The target was a putative pre-16S rRNA nuclease from the Microgenomates group.

Target sequence: MPVTLAFDIGLAHTGVAISYENKIAEGLTTIHTQNLDLLQQEIIDLVKRYQPDILVFGIPQKGPLPQHVGLLKNKLEATLSLPIILVNEDLSTRLATRAMIDANKGPRYRRLNNHQVAAASILQFYLDNLIE

Starting minibinder sequence: SIYELFHLLKILGKLLYAFFVLRANRRAERGEISDEEADAAVDEAYEAYHAYMRRVRRMKREYRRNQ

Predicted complex (target, then binder):
């Protein structure tokens, strides 16, 4: 029964989302750091807490972030022995997937910030493309 | 092109899911159904969404194979 964590890594904020048993992706938390070593430790702490089977990273589009994500992926794979999958979405798919996530918030769920919604969209795109 | 049609069908599936979830949650807010009934409808909508997406992907694979 898989648990999947997804990360939308930004310069100062990293959105985090989770899915249990491939159910619809939900925003989980936001990591607030610009320091790559601290970000690595926060991800390790989340892995210890949630015991995921797979990590998913969105491919960033600009600046030094693609290099930072690559370095982080390599270090985490060496440390965690978990697969880390990179995901890229086109714009129309991203917008439609965000509509799914937004609809599923409901009045009983806490409002998610923009970083958590982006992470949930990344995770949902991964889930939608699992092999059938 | 036909591949653009498969892409649009996937987008449609996502938007239909969103519509049904919003409708279920709105009906629960109005007291027309219980919170439990709305949760069940949302779960059913997600299962239907998954089945729909699998069918779209299967159709795309079968079209490609027959080329």
């Amino acid at each position: 029964m898989p648990v999947t964590l997804a990360f939308d890594i930004g310069l100062a904020h990293t959105g985090v989302a989770i899915s249990y048993e491939n159910k619809i992706a939900e925003g989980l938390t936001t990591i607030h750091t610009q320091n790559l070593d601290l970000l690595q430790q926060e991800i390790i702490d989340l892995v210890k807490r949630y015991q995921p089977d797979i990590l998913v990273f969105g491919i960033p589009q600009k600046g030094p972030l693609p290099q930072h994500v690559g370095l982080l992926k390599n270090k985490l794979e060496a440390t965690l022995s978990l697969p880390i999958i990179l995901v890229n979405e086109d714009l129309s798919t991203r917008l439609a997937t965000r509509a799914m996530i937004d609809a599923n918030k409901g009045p009983r769920y806490r409002r998610l910030n923009n970083h958590q919604v982006a992470a949930a969209s990344i995770l949902q795109f991964y889930l939608d493309n699992l092999i059938e | 092109s036909i591949y653009e049609l498969f892409h649009l069908l996937k987008i449609l599936g996502k938007l239909l899911y969103a519509f049904f979830v919003l409708r279920a949650n709105r009906r629960a807010e109005r007291g027309e159904i219980s919170d439990e009934e709305a949760d069940a409808a949302v779960d059913e909508a997600y299962e239907a969404y998954h089945a729909y997406m699998r069918r779209v992907r299967r159709m795309k694979r079968e079209y490609r194979r027959n080329q």

All structures and binding outcomes described here came from computational prediction, not from measurement.

The first candidate swapped E to R at position 29 of the binder and D to E at position 35, and it ranked higher than the starting design. Neither original residue had touched the target consistently. R29, on the first helix, now grazed target P107, while E35, on the second, remained out of contact. Binder I11 lost its packing against target A96, and binder Y46 its hydrogen bond to the backbone of target N22. These contacts did not explain the gain, but both swaps were carried forward in the current lead.

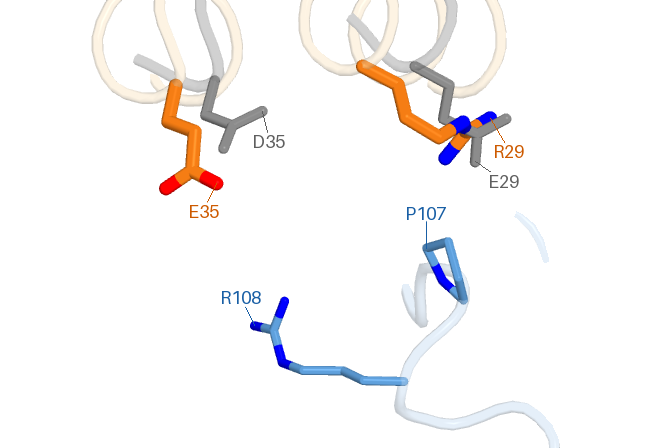
E to R at position 29 and D to E at position 35 near target P107 and R108, with old side chains in gray, new ones in orange and target residues in blue. Dashes in these pictures mark polar contacts in a single prediction; the discussion ignores those that don't recur across predictions.

Swapping H to G at position 7 and Y to E at position 46 left the ranking about level. On the first helix, H7 had rested against target S92, whereas glycine only brushed T93. On the second, E46 kept the tyrosine's packing against target K23 and I24, but hydrogen-bonded to the I24 backbone instead of Q124. Binder I11, Y49 and M53 gained packing, which may have offset any losses. The lead was unchanged.

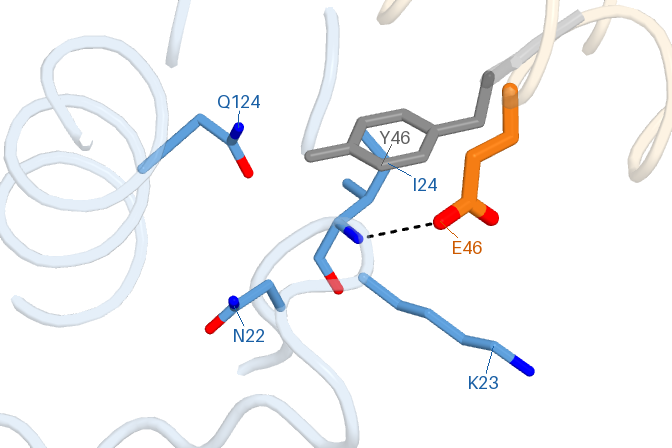
Y to E at position 46, with target N22, K23, I24 and Q124.

The next candidate combined K to I at position 14, A to I at position 18 and Y to E at position 46, and was expected to be a far weaker binder. It could not be placed reliably on the target. In the lead, K14 on the first helix lay along target T93, A96, T97 and M100, hydrogen-bonded to T97 and formed a salt bridge with D128. Isoleucine could make neither polar interaction, and at position 18 it might have crowded target A99, M100 and A103. Since E46 had been tolerated before, suspicion fell on the isoleucines.

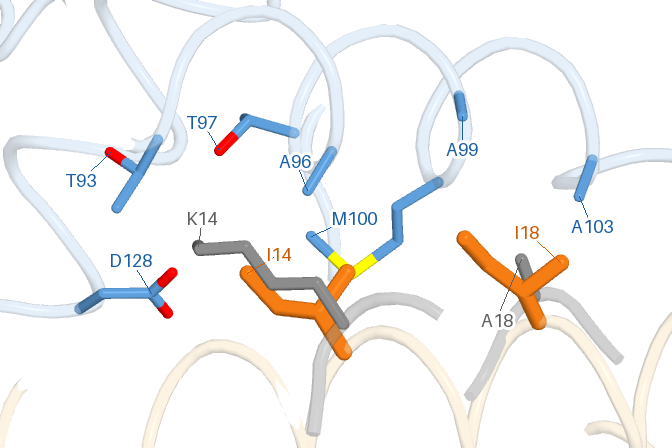
K to I at position 14 and A to I at position 18, with target A96, T97, A99, M100, A103 and D128.

Together, L to W at position 22 and Y to K at position 49 were predicted to diminish binding sharply. No dependable bound arrangement emerged. L22, on the first helix, had packed against target A103, where tryptophan may have been too bulky. Y49, on the second, had covered target M100 and D128 and hydrogen-bonded to the latter. Lysine could in principle pair with that aspartate, but offered no ring to cover the methionine.

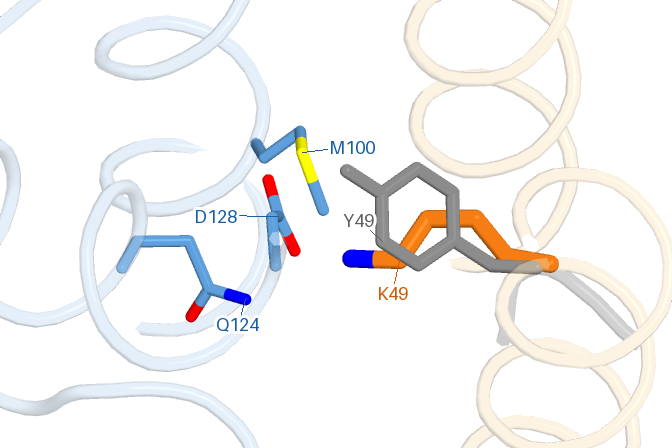
Y to K at position 49, overlaid on the lead's pose, with target M100, Q124 and D128.

With L to M at position 22 and H to V at position 50, the following candidate ranked higher and became the current lead. Methionine met target A103 just as leucine had. On the second helix, H50 had made no lasting contact, but valine packed against target I131, and binder R57 gained a hydrogen bond to that residue's backbone. The new nonpolar pairing was a plausible source of the gain, although it was not tested alone.

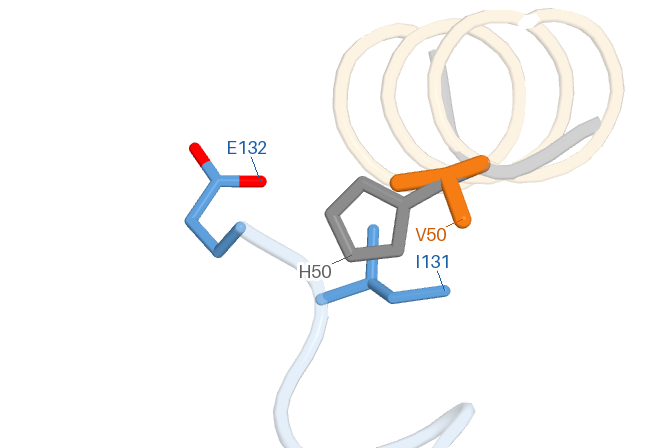
H to V at position 50, with target I131 and E132.

Swaps of K to Y at position 14 and Y to W at position 46 gave what was expected to be a much weaker binder, with no reliable placement on the target. Tyrosine lacked the charge that K14 had offered target D128. Tryptophan was larger than Y46 and had no hydroxyl to present to target Q124. Either change could have been responsible.

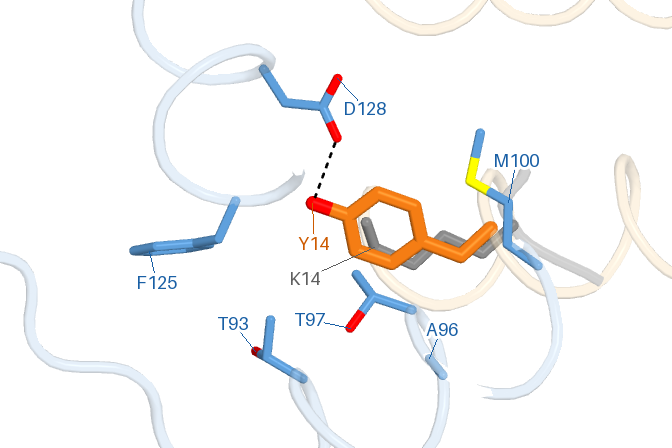
K to Y at position 14, with target A96, T97, M100, F125 and D128.

A candidate carrying Y to I at position 49 and M to L at position 53 ranked far lower. Isoleucine only skimmed target M100 and gave up the tyrosine's packing and hydrogen bond with D128. One helical turn along, L53 packed against target D128, which methionine had only brushed. That contact apparently could not replace the reach and hydroxyl of Y49.

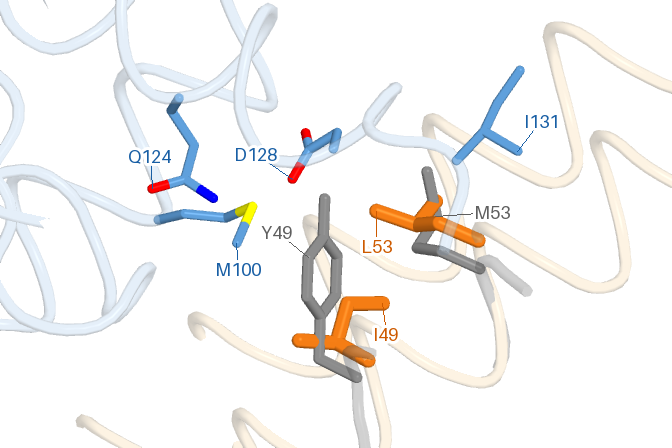
Y to I at position 49 and M to L at position 53, with target M100, Q124, D128 and I131.

Three swaps on the first helix, K to V at position 10, M to L at position 22 and R to I at position 29, were predicted to boost binding. Valine surrendered a salt bridge to target D90 for a light touch on T93. The restored leucine still packed against target A103, and position 29 had no stable contact before or after. On the second helix, however, binder M53 and R57 now packed against target I131. The benefit may therefore have been indirect, as the local contacts did not account for it. This candidate became the current lead.

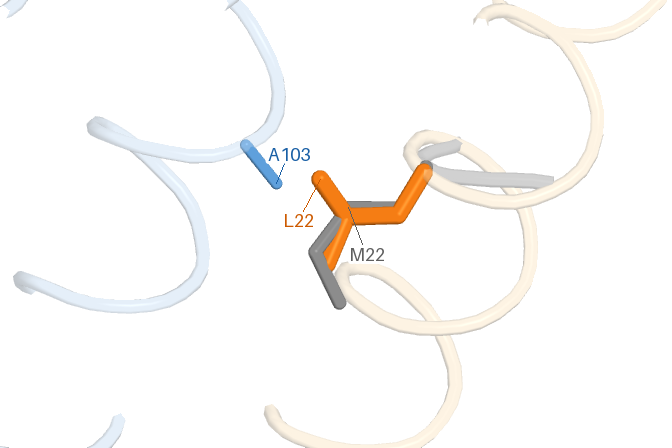
M to L at position 22, with target A103.

Changing K to M at position 14 and V to A at position 21 produced a much lower ranking. Methionine preserved the packing against target A96, T97 and M100, but lost the hydrogen bond to T97 and the salt bridge to D128. A21, further along the first helix, still touched target A103. The binder shifted, gaining contacts elsewhere while its Y17 left target I24 and its Y46 left both K23 and I24. This suggested that the lysine's charged tip helped to position the binder, though the smaller alanine may have contributed.

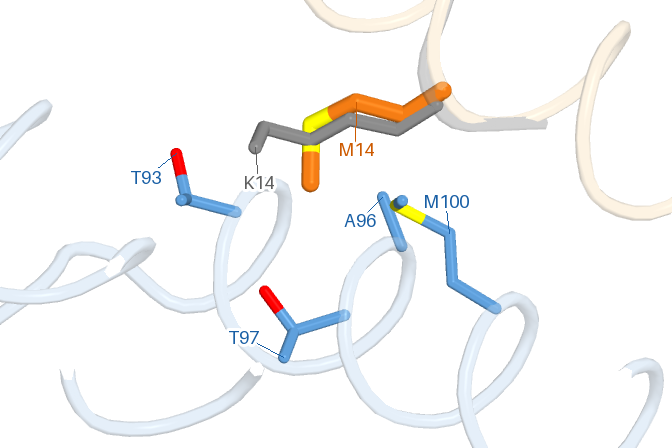
K to M at position 14, with the earlier binder overlaid on the new pose, beside target T93, A96, T97 and M100.

The combination of I to A at position 11, Y to F at position 17 and V to I at position 21 was expected to make a far weaker binder. Its position on the target was uncertain. Along the first helix, I11 had packed against target A96 and V21 against A103, while Y17 had lain on I24 and M100 and hydrogen-bonded to N104. Phenylalanine removed the hydroxyl, and the other swaps altered the fit against the two alanines. Their effects could not be separated.

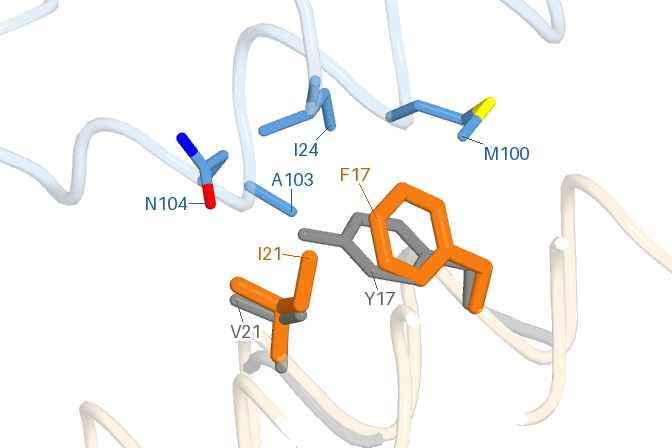
Y to F at position 17 and V to I at position 21, overlaid on the lead's pose, with target I24, M100, A103 and N104.

Another candidate, with K to I at position 14, Y to L at position 46 and R to K at position 61, ranked far below the current lead. No convincing complex was obtained. R61, near the end of the second helix, had only grazed target E132, and lysine kept its charge. The likelier causes were the nonpolar residues at positions 14 and 46, which could not hydrogen-bond to target T97 and Q124 or pair with D128.

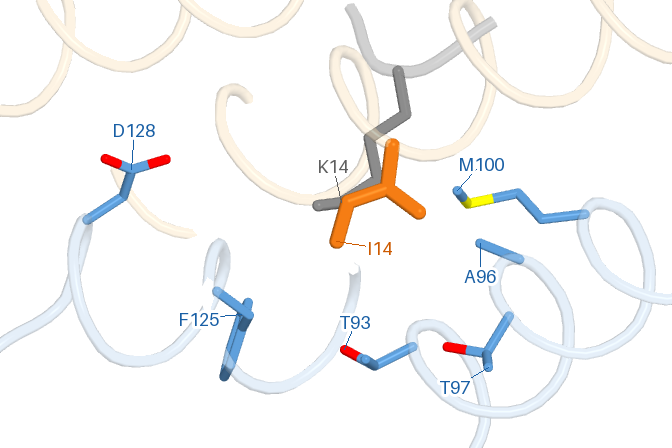
K to I at position 14, with target A96, T97, M100, F125 and D128.

Pairing K to M at position 14 with Y to A at position 46 was predicted to diminish binding greatly, and left the binder without a well-defined placement. Methionine again removed the charge facing target D128, while alanine was probably too short to reach target K23, I24 or Q124.

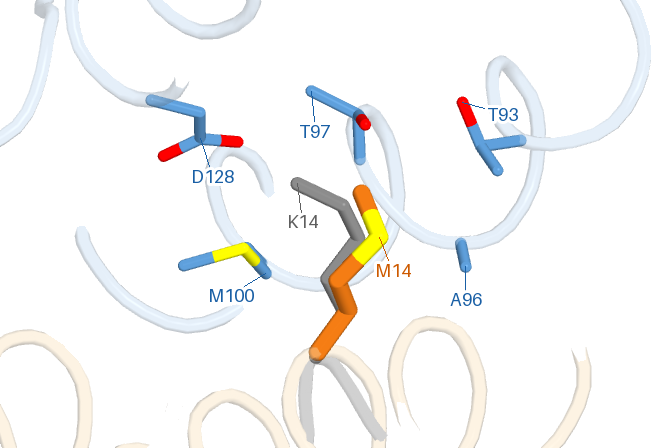
K to M at position 14, overlaid on the lead's pose, with target A96, T97, M100 and D128.

A candidate with V to A at position 21 and Y to Q at position 46 ranked lower. A21 stayed against target A103, and glutamine retained target I24 but lost K23 and the hydrogen bond to Q124. Binder N25 and E35 gained contacts along target K105 to P107, whereas binder V50, M53 and R54 stopped packing against I131. The decline was milder than when A21 had accompanied M14, consistent with an important role for the lysine.

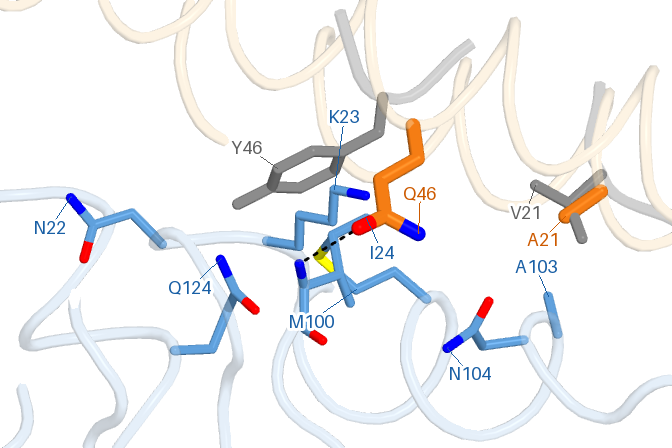
V to A at position 21 and Y to Q at position 46, with target K23, I24, A103 and Q124.

A much weaker binder was expected from K to L at position 14 together with L to A at position 22. The bound arrangement could not be established. Leucine could not reproduce the lysine's polar interactions with target T97 and D128, and alanine offered less surface to target A103.

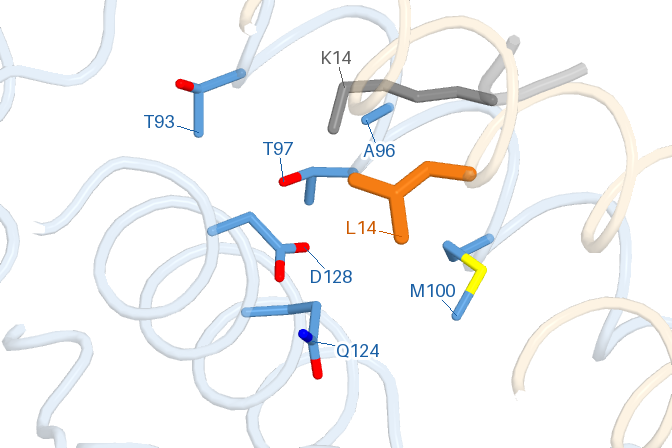
K to L at position 14, with target A96, T97, M100, Q124 and D128.

The ranking fell steeply with Y to L at position 17 and Y to F at position 46, and no trustworthy complex emerged. Both tyrosines had packed against target I24, with Y17 hydrogen-bonding to N104 and Y46 to Q124. The replacements were hydrophobic but lacked hydroxyls, suggesting that nonpolar packing alone was insufficient at one or both sites.

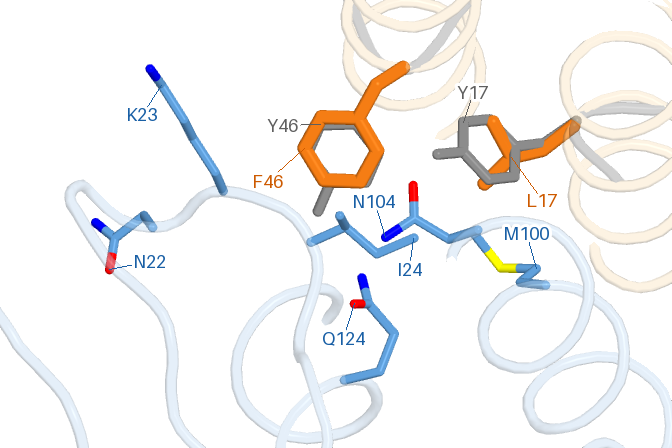
Y to L at position 17 and Y to F at position 46, overlaid on the lead's pose, with target K23, I24, M100, N104 and Q124.

Swapping H to T at position 7, K to Q at position 14 and N to V at position 25 was predicted to diminish binding severely. This candidate also lacked a reliable placement. H7 had packed against and hydrogen-bonded to target S92, while N25 had only brushed target A103. Glutamine could still donate hydrogen bonds but could not form a salt bridge with target D128, so the missing charge was again a plausible cause.

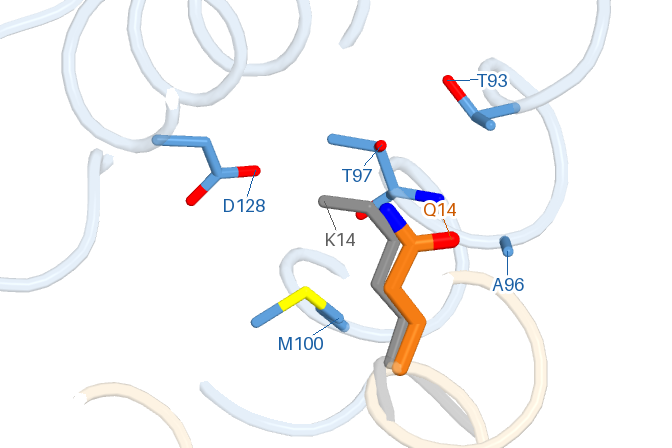
K to Q at position 14, overlaid on the lead's pose, with target A96, T97, M100 and D128.

The best design was the lead established by the eighth candidate. It ranked far higher than the start and had a confidently predicted interface. Its net swaps were K to V at position 10, E to I at position 29, D to E at position 35 and H to V at position 50.

Final sequence: SIYELFHLLVILGKLLYAFFVLRANRRAIRGEISEEEADAAVDEAYEAYVAYMRRVRRMKREYRRNQ

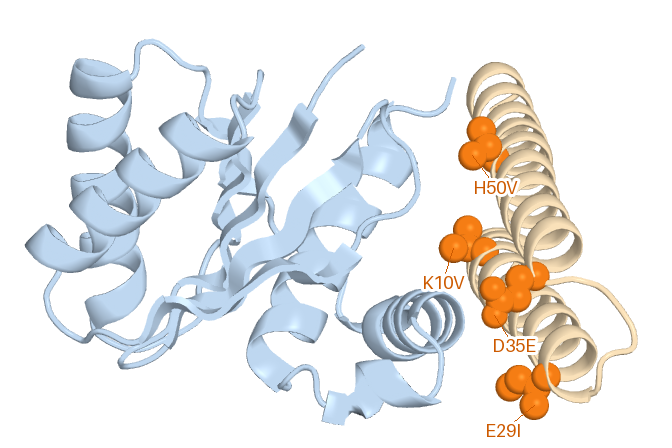
The final complex, with the target in pale blue, the binder in pale orange and side chains that differ from the start as orange spheres.

For this target, the predictions favored a long, positively charged side chain at binder position 14, lying across target A96, T97 and M100 and reaching D128. Every candidate that replaced this lysine ranked far lower, although each carried other swaps. They also favored tyrosines at binder positions 17 and 49, combining packing on target M100 with hydrogen bonds to N104 and D128, respectively. Position 46 suited a residue able to both pack against target K23 and I24 and make a hydrogen bond, as tyrosine did and, in one candidate, glutamate did.

Around these residues, the preferred designs placed moderately sized nonpolar side chains at binder positions 11 and 15 against target A96, and at 21 and 22 against A103. Binder V50, M53, R54 and R57 gathered around target I131, and H7 met target S92, though it appeared less essential. The predictions argued against removing the charge at position 14, trading the interface tyrosines for purely nonpolar residues and, more tentatively, adding bulk opposite the target's alanines.